Engineer: The target is a type II toxin-antitoxin system VapC family toxin from Lactococcus: MANKIDLGGVESFNQREKFLIDTNILLKILIYPSLFKGETNPYDTFWEEAIDKNLRLFVTPLTISEFINVICRENYKTYMELNDLSSSYYGFKHDYQESVGFREVYEDCLNAVNDDILPHVEVINADKKILTSLSKNSNLMKDYNDLIYYSLALNEGLSIITHDSDFLQIKEDIKIYTYL

The starting minibinder is: SRDKEIRAARLQFGGVVRLLMEEVAKAEENGESVEAVEKQIEKLFEKFPDKVEILALLIEEAMEKYK

Structure prediction before any mutation:
């Protein structure tokens, strides 16, 4: 059975436990640290303890790609909204990606990856064998990246840190750490 | 911390703010009104009222790039 673990109730972490960090967690830690006025972002508490205790944190290259893409596209989306623009008039590839705004945020994303993420994580990949087997569990996850996370957790003995309730539907004995 | 908040704001808004300041610089260079960009900045502040102080810092930072 999937085991939802309330991060707020965890008094200590097993230092040998391996944690797969979902993209939404990195976003909450690095982009939205002050989302809650006057309140600490609860995932900041986890992140600070994980670094202090040298916990075994894992990401995939897809995690990093999603992190960068979300940030760049949210900047584009905000700009479009402020100007009442459509993608047919101001396109992401031909207009925004050629702009100084994109160049600056992309460079900041690369620096954040190198300075704030990669020093604290191990990188893990799904090999061809794992990717080939994903169709067996397609009814559990509707997002291909979530299927990869599920399969990595199962095959590599990882717990998952996430704010995505879709992982709570897992039937296998995988620990799901969340503040949900 | 304040430094962490500023770094986060650069990721969240840095691209948007830089584009708006480029529009200001172009309008001023051409002797044109900045009213349209001021409305965009006002909308940005209205959308993120809890971030007005940080956004103001990002705007000041972006303006330095057009000296």
């Amino acid at each position: 059975m999937a085991n939802k673990i309330d991060l707020g109730g965890v008094e200590s972490f097993n230092q040998r436990e391996k944690f797969l960090i979902d993209t939404n967690i990195l976003l909450k830690i690095l982009i939205y640290p002050s989302l809650f006025k006057g309140e600490t972002n609860p995932y900041d508490t986890f992140w600070e303890e994980a670094i202090d205790k040298n916990l075994r944190l894992f990401v995939t290259p897809l995690t990093i790609s999603e992190f960068i893409n979300v940030i760049c596209r949210e900047n584009y989306k905000t700009y479009m909204e402020l100007n009442d623009l459509s993608s047919s008039y101001y396109g992401f590839k031909h207009d925004y990606q050629e702009s100084v705004g994109f160049r600056e945020v992309y460079e900041d994303c690369l620096n954040a990856v190198n300075d704030d993420i990669l020093p604290h994580v191990e990188v893990i990949n799904a090999d061809k064998k794992i990717l080939t087997s994903l169709s067996k569990n397609s009814n559990l996850m509707k997002d291909y990246n979530d299927l990869i996370y599920y399969s990595l957790a199962l095959n590599e003995g990882l717990s998952i840190i996430t704010h995505d309730s879709d992982f709570l539907q897992i039937k296998e004995d995988i620990k799901i750490y969340t503040y949900l | 911390s304040r430094d962490k908040e500023i770094r986060a704001a650069r990721l969240q808004f840095g691209g948007v703010v830089r584009l708006l300041m480029e529009e200001v610089a172009k309008a001023e260079e051409n002797g044109e009104s900045v009213e349209a960009v001021e409305k965009q900045i006002e909308k940005l502040f209205e959308k993120f009222p809890d971030k007005v102080e940080i956004l103001a810092l990002l705007i000041e930072e972006a303006m330095e790039k057009y000296k």

Where do they meet?

Analyst: Binder helix 1 sets Leu11 against target Ile31, Asp108, Cys109 and Ala112. The following loop, with Gly15 and Val16, hydrogen-bonds through its backbone to target Asn75. Helix 2 lies on target Tyr79, Tyr96 and Val100, helix 3 on Leu82 and Asn83, and helix 4 reaches Glu104. All structures and outcomes here are computed, not measured.

Engineer: What does R18A/M63K do to the binder?

Analyst: It gives a predicted gain and becomes the running best. Ala18 gives up arginine's salt bridge to target Glu104 but still touches it and Val100. Binder Tyr66 now packs on Val100 and hydrogen-bonds to Glu104, perhaps using the vacated space. Position 63 makes no steady contact either way, though neither mutation is isolated.

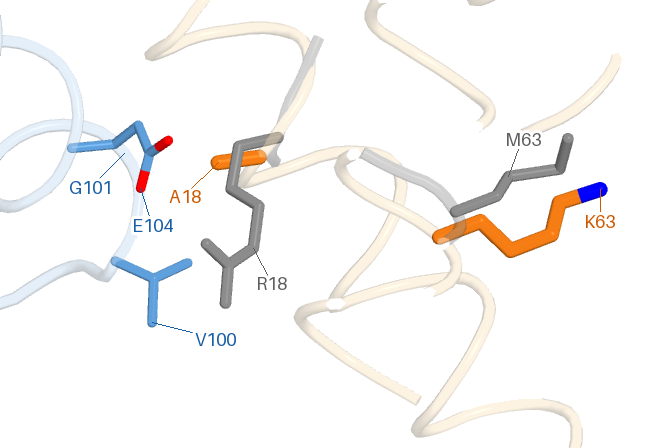
R18A/M63K by target Val100, Gly101 and Glu104, with old side chains gray, new ones orange and target residues blue. In every panel, a dashed line is a polar contact in that particular model; the text goes by what most predictions agree on, which may be fewer bonds.

Engineer: And L11F/G15L?

Analyst: A large predicted loss, with no reliable placement on the target. Leu11 sits in a largely nonpolar patch and Gly15 lies against target Asn75, so crowding at either is plausible.

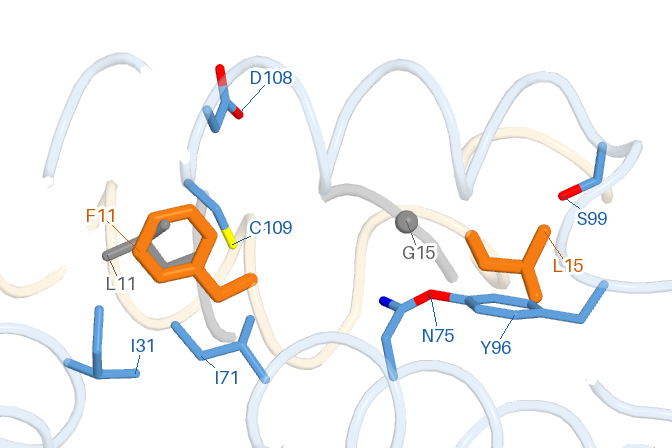
L11F/G15L with target Ile31, Ile71, Asn75 and Tyr96.

Engineer: What about R7K/Q40K/A62K?

Analyst: This mutant comes out ahead in the prediction, and all three mutations carry forward. Lys7 keeps the salt bridge to target Asp116, Lys40 adds a hydrogen bond to target Asn83, and Lys62 reaches target Glu104 with a salt bridge that alanine cannot make. The new polar pairings may share the credit.

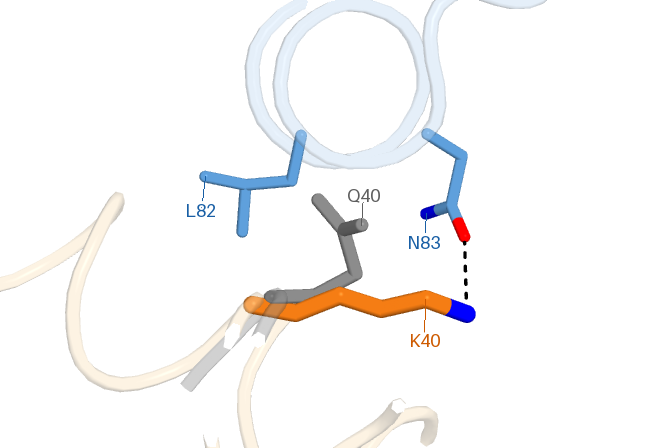
Q40K beside target Leu82 and Asn83.

Engineer: How does L44F/K47M fare?

Analyst: It ranks about level, so the running best stays. Phe44 rests on target Leu82 as leucine does, while Met47 trades a salt bridge with target Glu81 for packing on Glu81 and Leu82. Added nonpolar contact may just offset lost polar bonds.

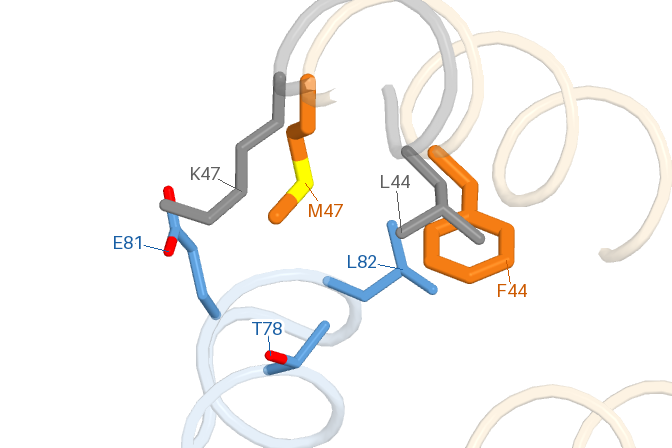
L44F/K47M near target Thr78, Glu81 and Leu82.

Engineer: L11I/G15Q?

Analyst: The predicted effect is strongly negative. Ile11, branched close to its backbone, loses target Cys109 and Ala112. Gln15 hydrogen-bonds to the target backbone at Tyr96 and Val100, but binder positions 15 and 16 both lose their bonds to Asn75. The new side chain may displace the loop.

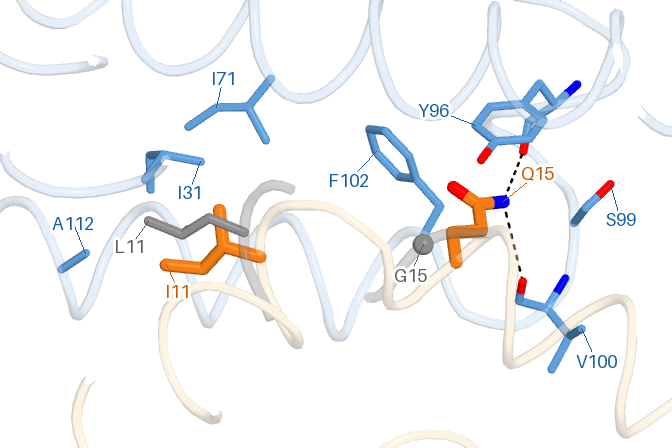
L11I/G15Q among target Ile31, Tyr96, Val100 and Ala112.

Engineer: What happens with F48E/I54S/K62P?

Analyst: It ranks far worse. Pro62 loses the salt bridge to target Glu104, and binder Tyr66 leaves target Val100. Phe48 only grazes the target and Ile54 has no steady contact, so making them polar may disturb the binder's own packing, while proline could disrupt helix 4.

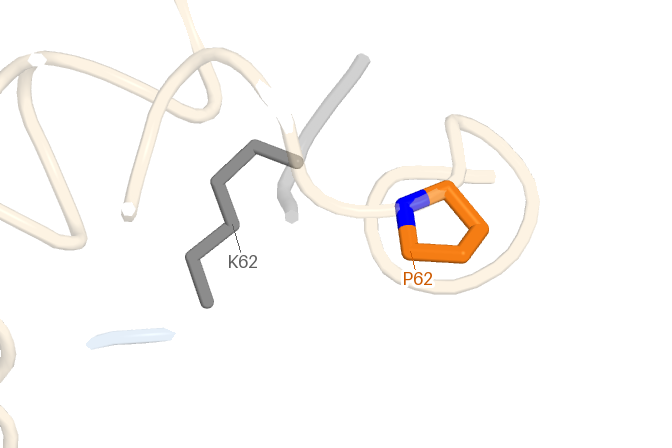
K62P, with the old binder laid onto the new pose and no target residue near enough to draw.

Engineer: And V16L/K40I?

Analyst: The prediction is essentially unchanged, and neither is kept. Leu16 retains the backbone bond to target Asn75 and the packing on Thr78 and Tyr79. Ile40 exchanges its hydrogen bond to target Asn83 for contact with Leu82. Both positions appear to allow some latitude.

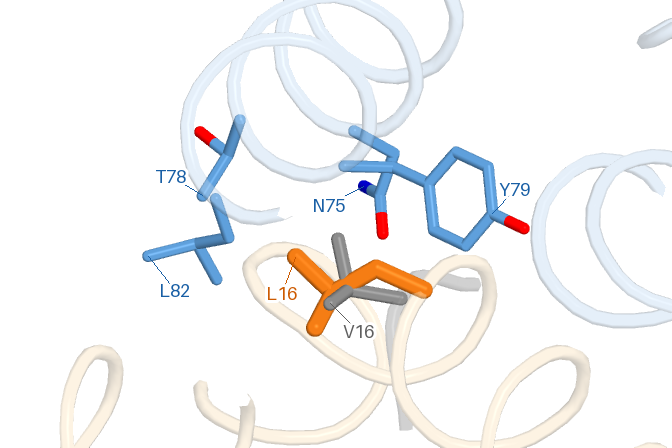
V16L with target Asn75, Thr78, Tyr79 and Leu82.

Engineer: How about A18P/V34T?

Analyst: The mutant ranks better and becomes the running best. Pro18 touches target Val100 as well as Glu104. The Gly15 backbone gains a bond to target Tyr96, although Val16 loses its bond to Asn75. Proline often suits the start of a helix and may set the loop's shape here. Thr34 makes no steady contact, but an indirect contribution remains possible.

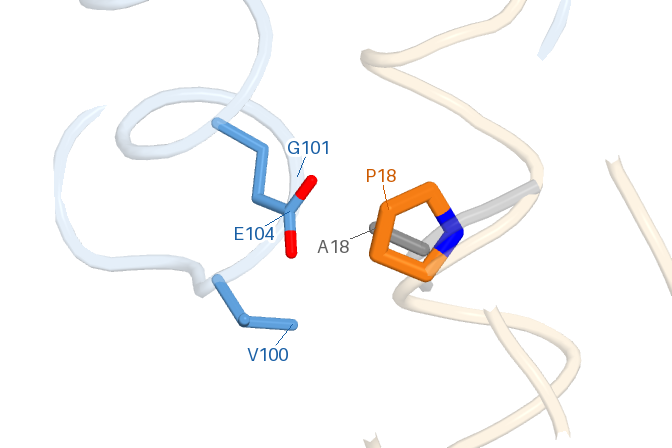
A18P against target Val100, Gly101 and Glu104.

Engineer: G15W/V16D/K40G?

Analyst: It falls far behind in the prediction, which finds no convincing bound arrangement. Tryptophan may not fit where Gly15 meets target Asn75 and Tyr96. Asp16 puts a charge where valine packs on target Tyr79, and Gly40 has no side chain to reach Asn83. Any of these could matter.

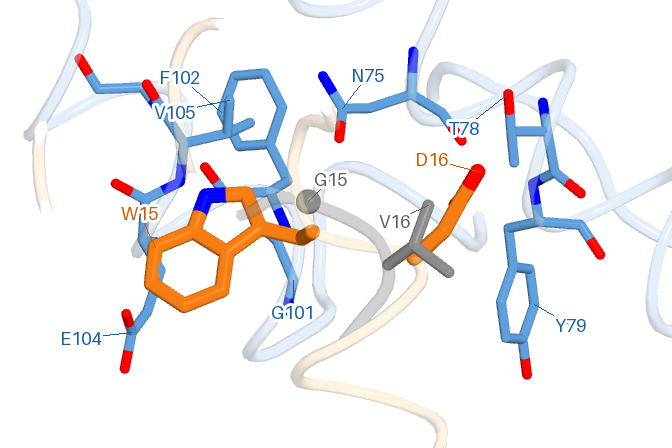
G15W/V16D laid onto the earlier design's pose, near target Asn75, Thr78, Tyr79 and Phe102.

Engineer: What does K7R/P18A/M21I give?

Analyst: A predicted loss. Arg7 only brushes target Asp116, where lysine forms a salt bridge, and Ala18 loses target Val100. The loop reverts, with Val16 bonded to target Asn75 and Gly15 released from Tyr96, which fits a shaping role for proline. Position 21 has no steady contact before or after.

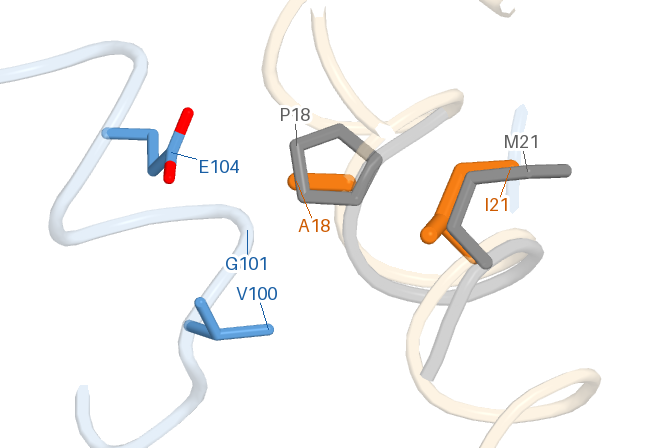
P18A/M21I with target Val100, Gly101 and Glu104.

Engineer: And L11F/P18A/K43E?

Analyst: The predicted loss is large. Phe11 keeps most of leucine's contacts but misses target Leu30. Ala18 makes only glancing contact, and Gly15 again loses target Tyr96. Glu43 forfeits the salt bridge to target Asp84 and the bond to Glu81's backbone, and probably faces repulsion from those acids.

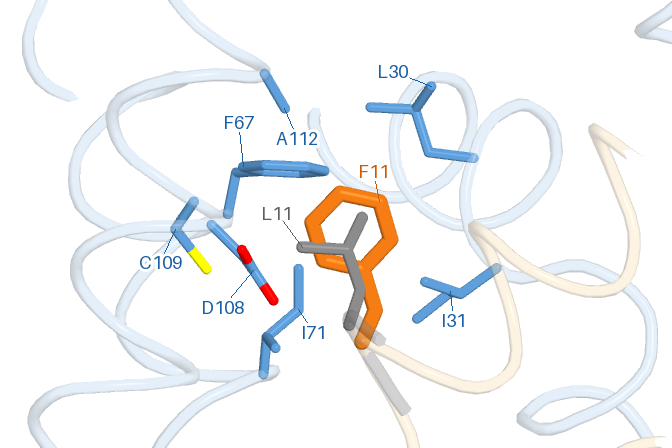
L11F among target Leu30, Ile31, Ile71 and Ala112.

Engineer: What about L11F/G15F?

Analyst: This ranks far worse. Phe11 loses target Leu30, Ile71 and Cys109. Phe15 packs against target Tyr79, Tyr96 and Phe102, but its backbone bond to Tyr96 goes, and binder Gln12 lets go of Ile31 and Asn75. The rings may be levering helix 1 out of place.

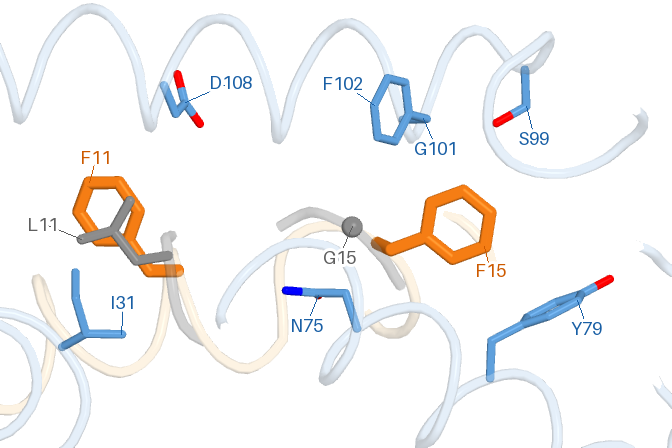
L11F/G15F near target Ile31, Asn75, Tyr79 and Phe102.

Engineer: Q12I/K62L?

Analyst: The predicted effect is negative. Ile12 still touches target Ile31 but lacks the backbone bond to Asn75. Leu62 cannot pair with target Glu104 and makes no steady contact. Both lost polar links are plausible causes.

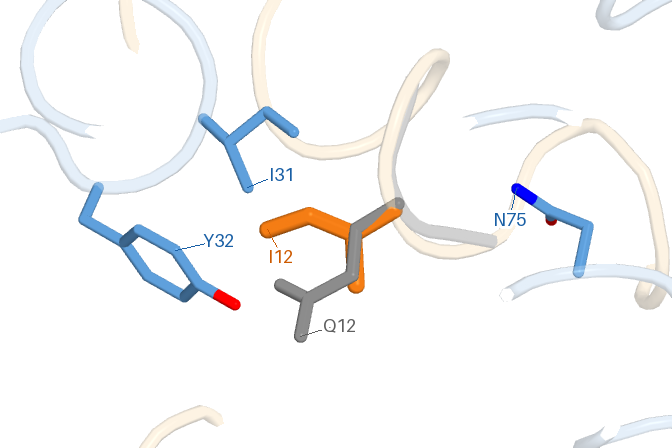
Q12I beside target Ile31, Tyr32 and Asn75.

Engineer: How does F13L/P18K do?

Analyst: It comes out far behind in the prediction. Lys18 touches target Val100, Gly101 and Glu104 without forming a salt bridge, and position 13 hardly meets the target either way. Those contacts explain little, but Leu11 loses target Leu30 and Ile71 and Gly15 loses Tyr96, suggesting a shifted fit.

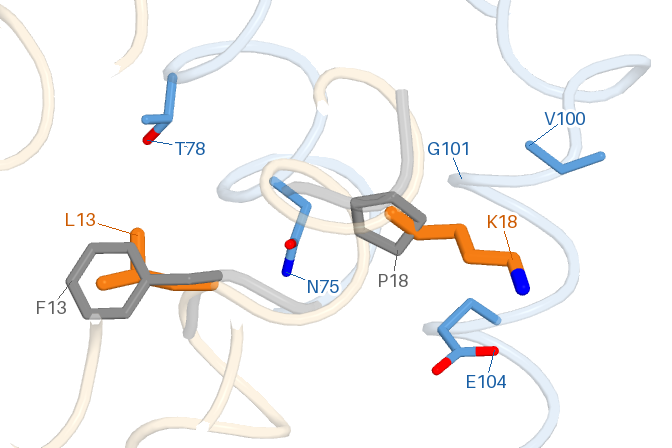
F13L/P18K with target Asn75, Thr78, Val100 and Glu104.

Engineer: And A8S/F13V/L44K?

Analyst: The predicted effect is strongly negative. Ser8 replaces snug packing on target Ile31 and Pro33 with a hydrogen bond to Ile31's backbone. Lys44 bonds to target Asn83, while binder Lys40 loses it. Val13 only skims target Asn75, as phenylalanine does, so any cost there may lie within the binder's fold.

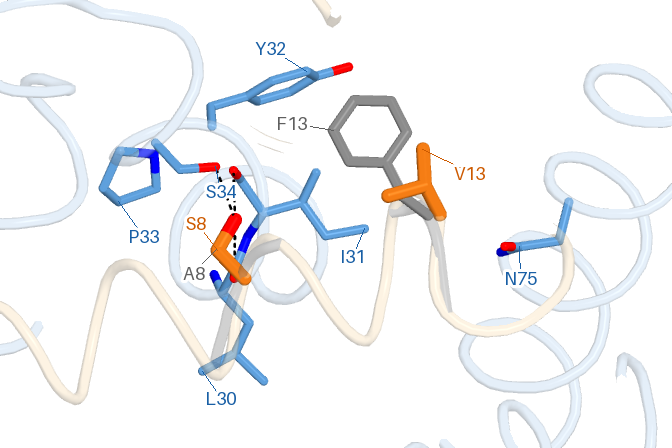
A8S/F13V near target Ile31, Pro33 and Asn75.

Engineer: What about L11W/Q12W?

Analyst: It ranks worse. Trp11 keeps most of leucine's partners and hydrogen-bonds to the backbone of target Leu30 instead of packing on it. Trp12 bonds to target Ile31's backbone and touches Tyr32, but loses Asn75. With so much contact retained, the cause is unclear.

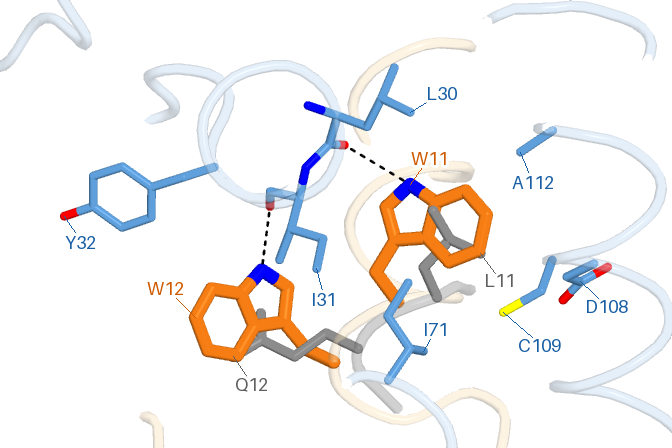
L11W/Q12W among target Leu30, Ile31, Tyr32 and Ile71.

Engineer: Which design is best overall?

Analyst: The one carrying R7K/R18P/V34T/Q40K/A62K/M63K. It ranks far better than the start, with a confidently predicted interface: SRDKEIKAARLQFGGVVPLLMEEVAKAEENGESTEAVEKKIEKLFEKFPDKVEILALLIEEKKEKYK

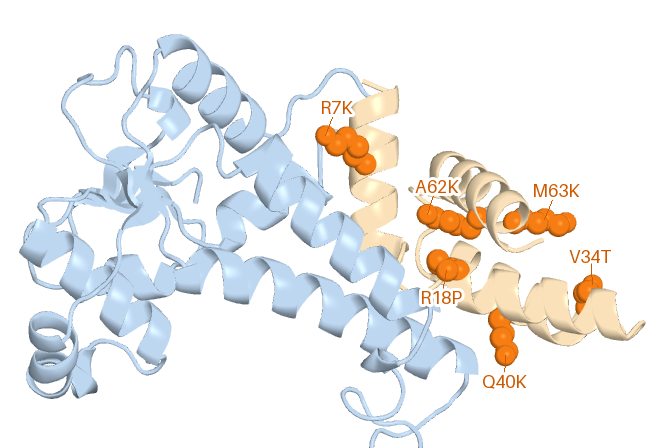
The final complex, with the target pale blue, the binder pale orange and side chains that differ from the start as orange spheres.

Engineer: So what does this target want from a binder?

Analyst: The predictions favor a closely fitted nonpolar center. Binder Leu11 fills the patch around target Leu30, Ile31, Ile71 and Ala112, with small Ala8 against Ile31 and Pro33. The backbones of Gln12 and Gly15 hold target Asn75, and Gly15 also holds Tyr96. Nonpolar side chains at 16 and 19 cover target Tyr79, and compact Pro18 meets Val100.

Around that center they favor lysines facing the target's acids: binder 4 with Asp44, 7 with Asp116, 43 with Asp84, and 62 and 65 with Glu104, which Tyr66 also bonds. Positions 40, 44 and 47 accept some nonpolar replacements without benefit.

They disfavor adding a side chain at 15, replacing Leu11, Phe13 or Pro18, placing acids at 16 or 43, and removing the charge at 62. These mutations all come in combinations, so each individual preference is an inference.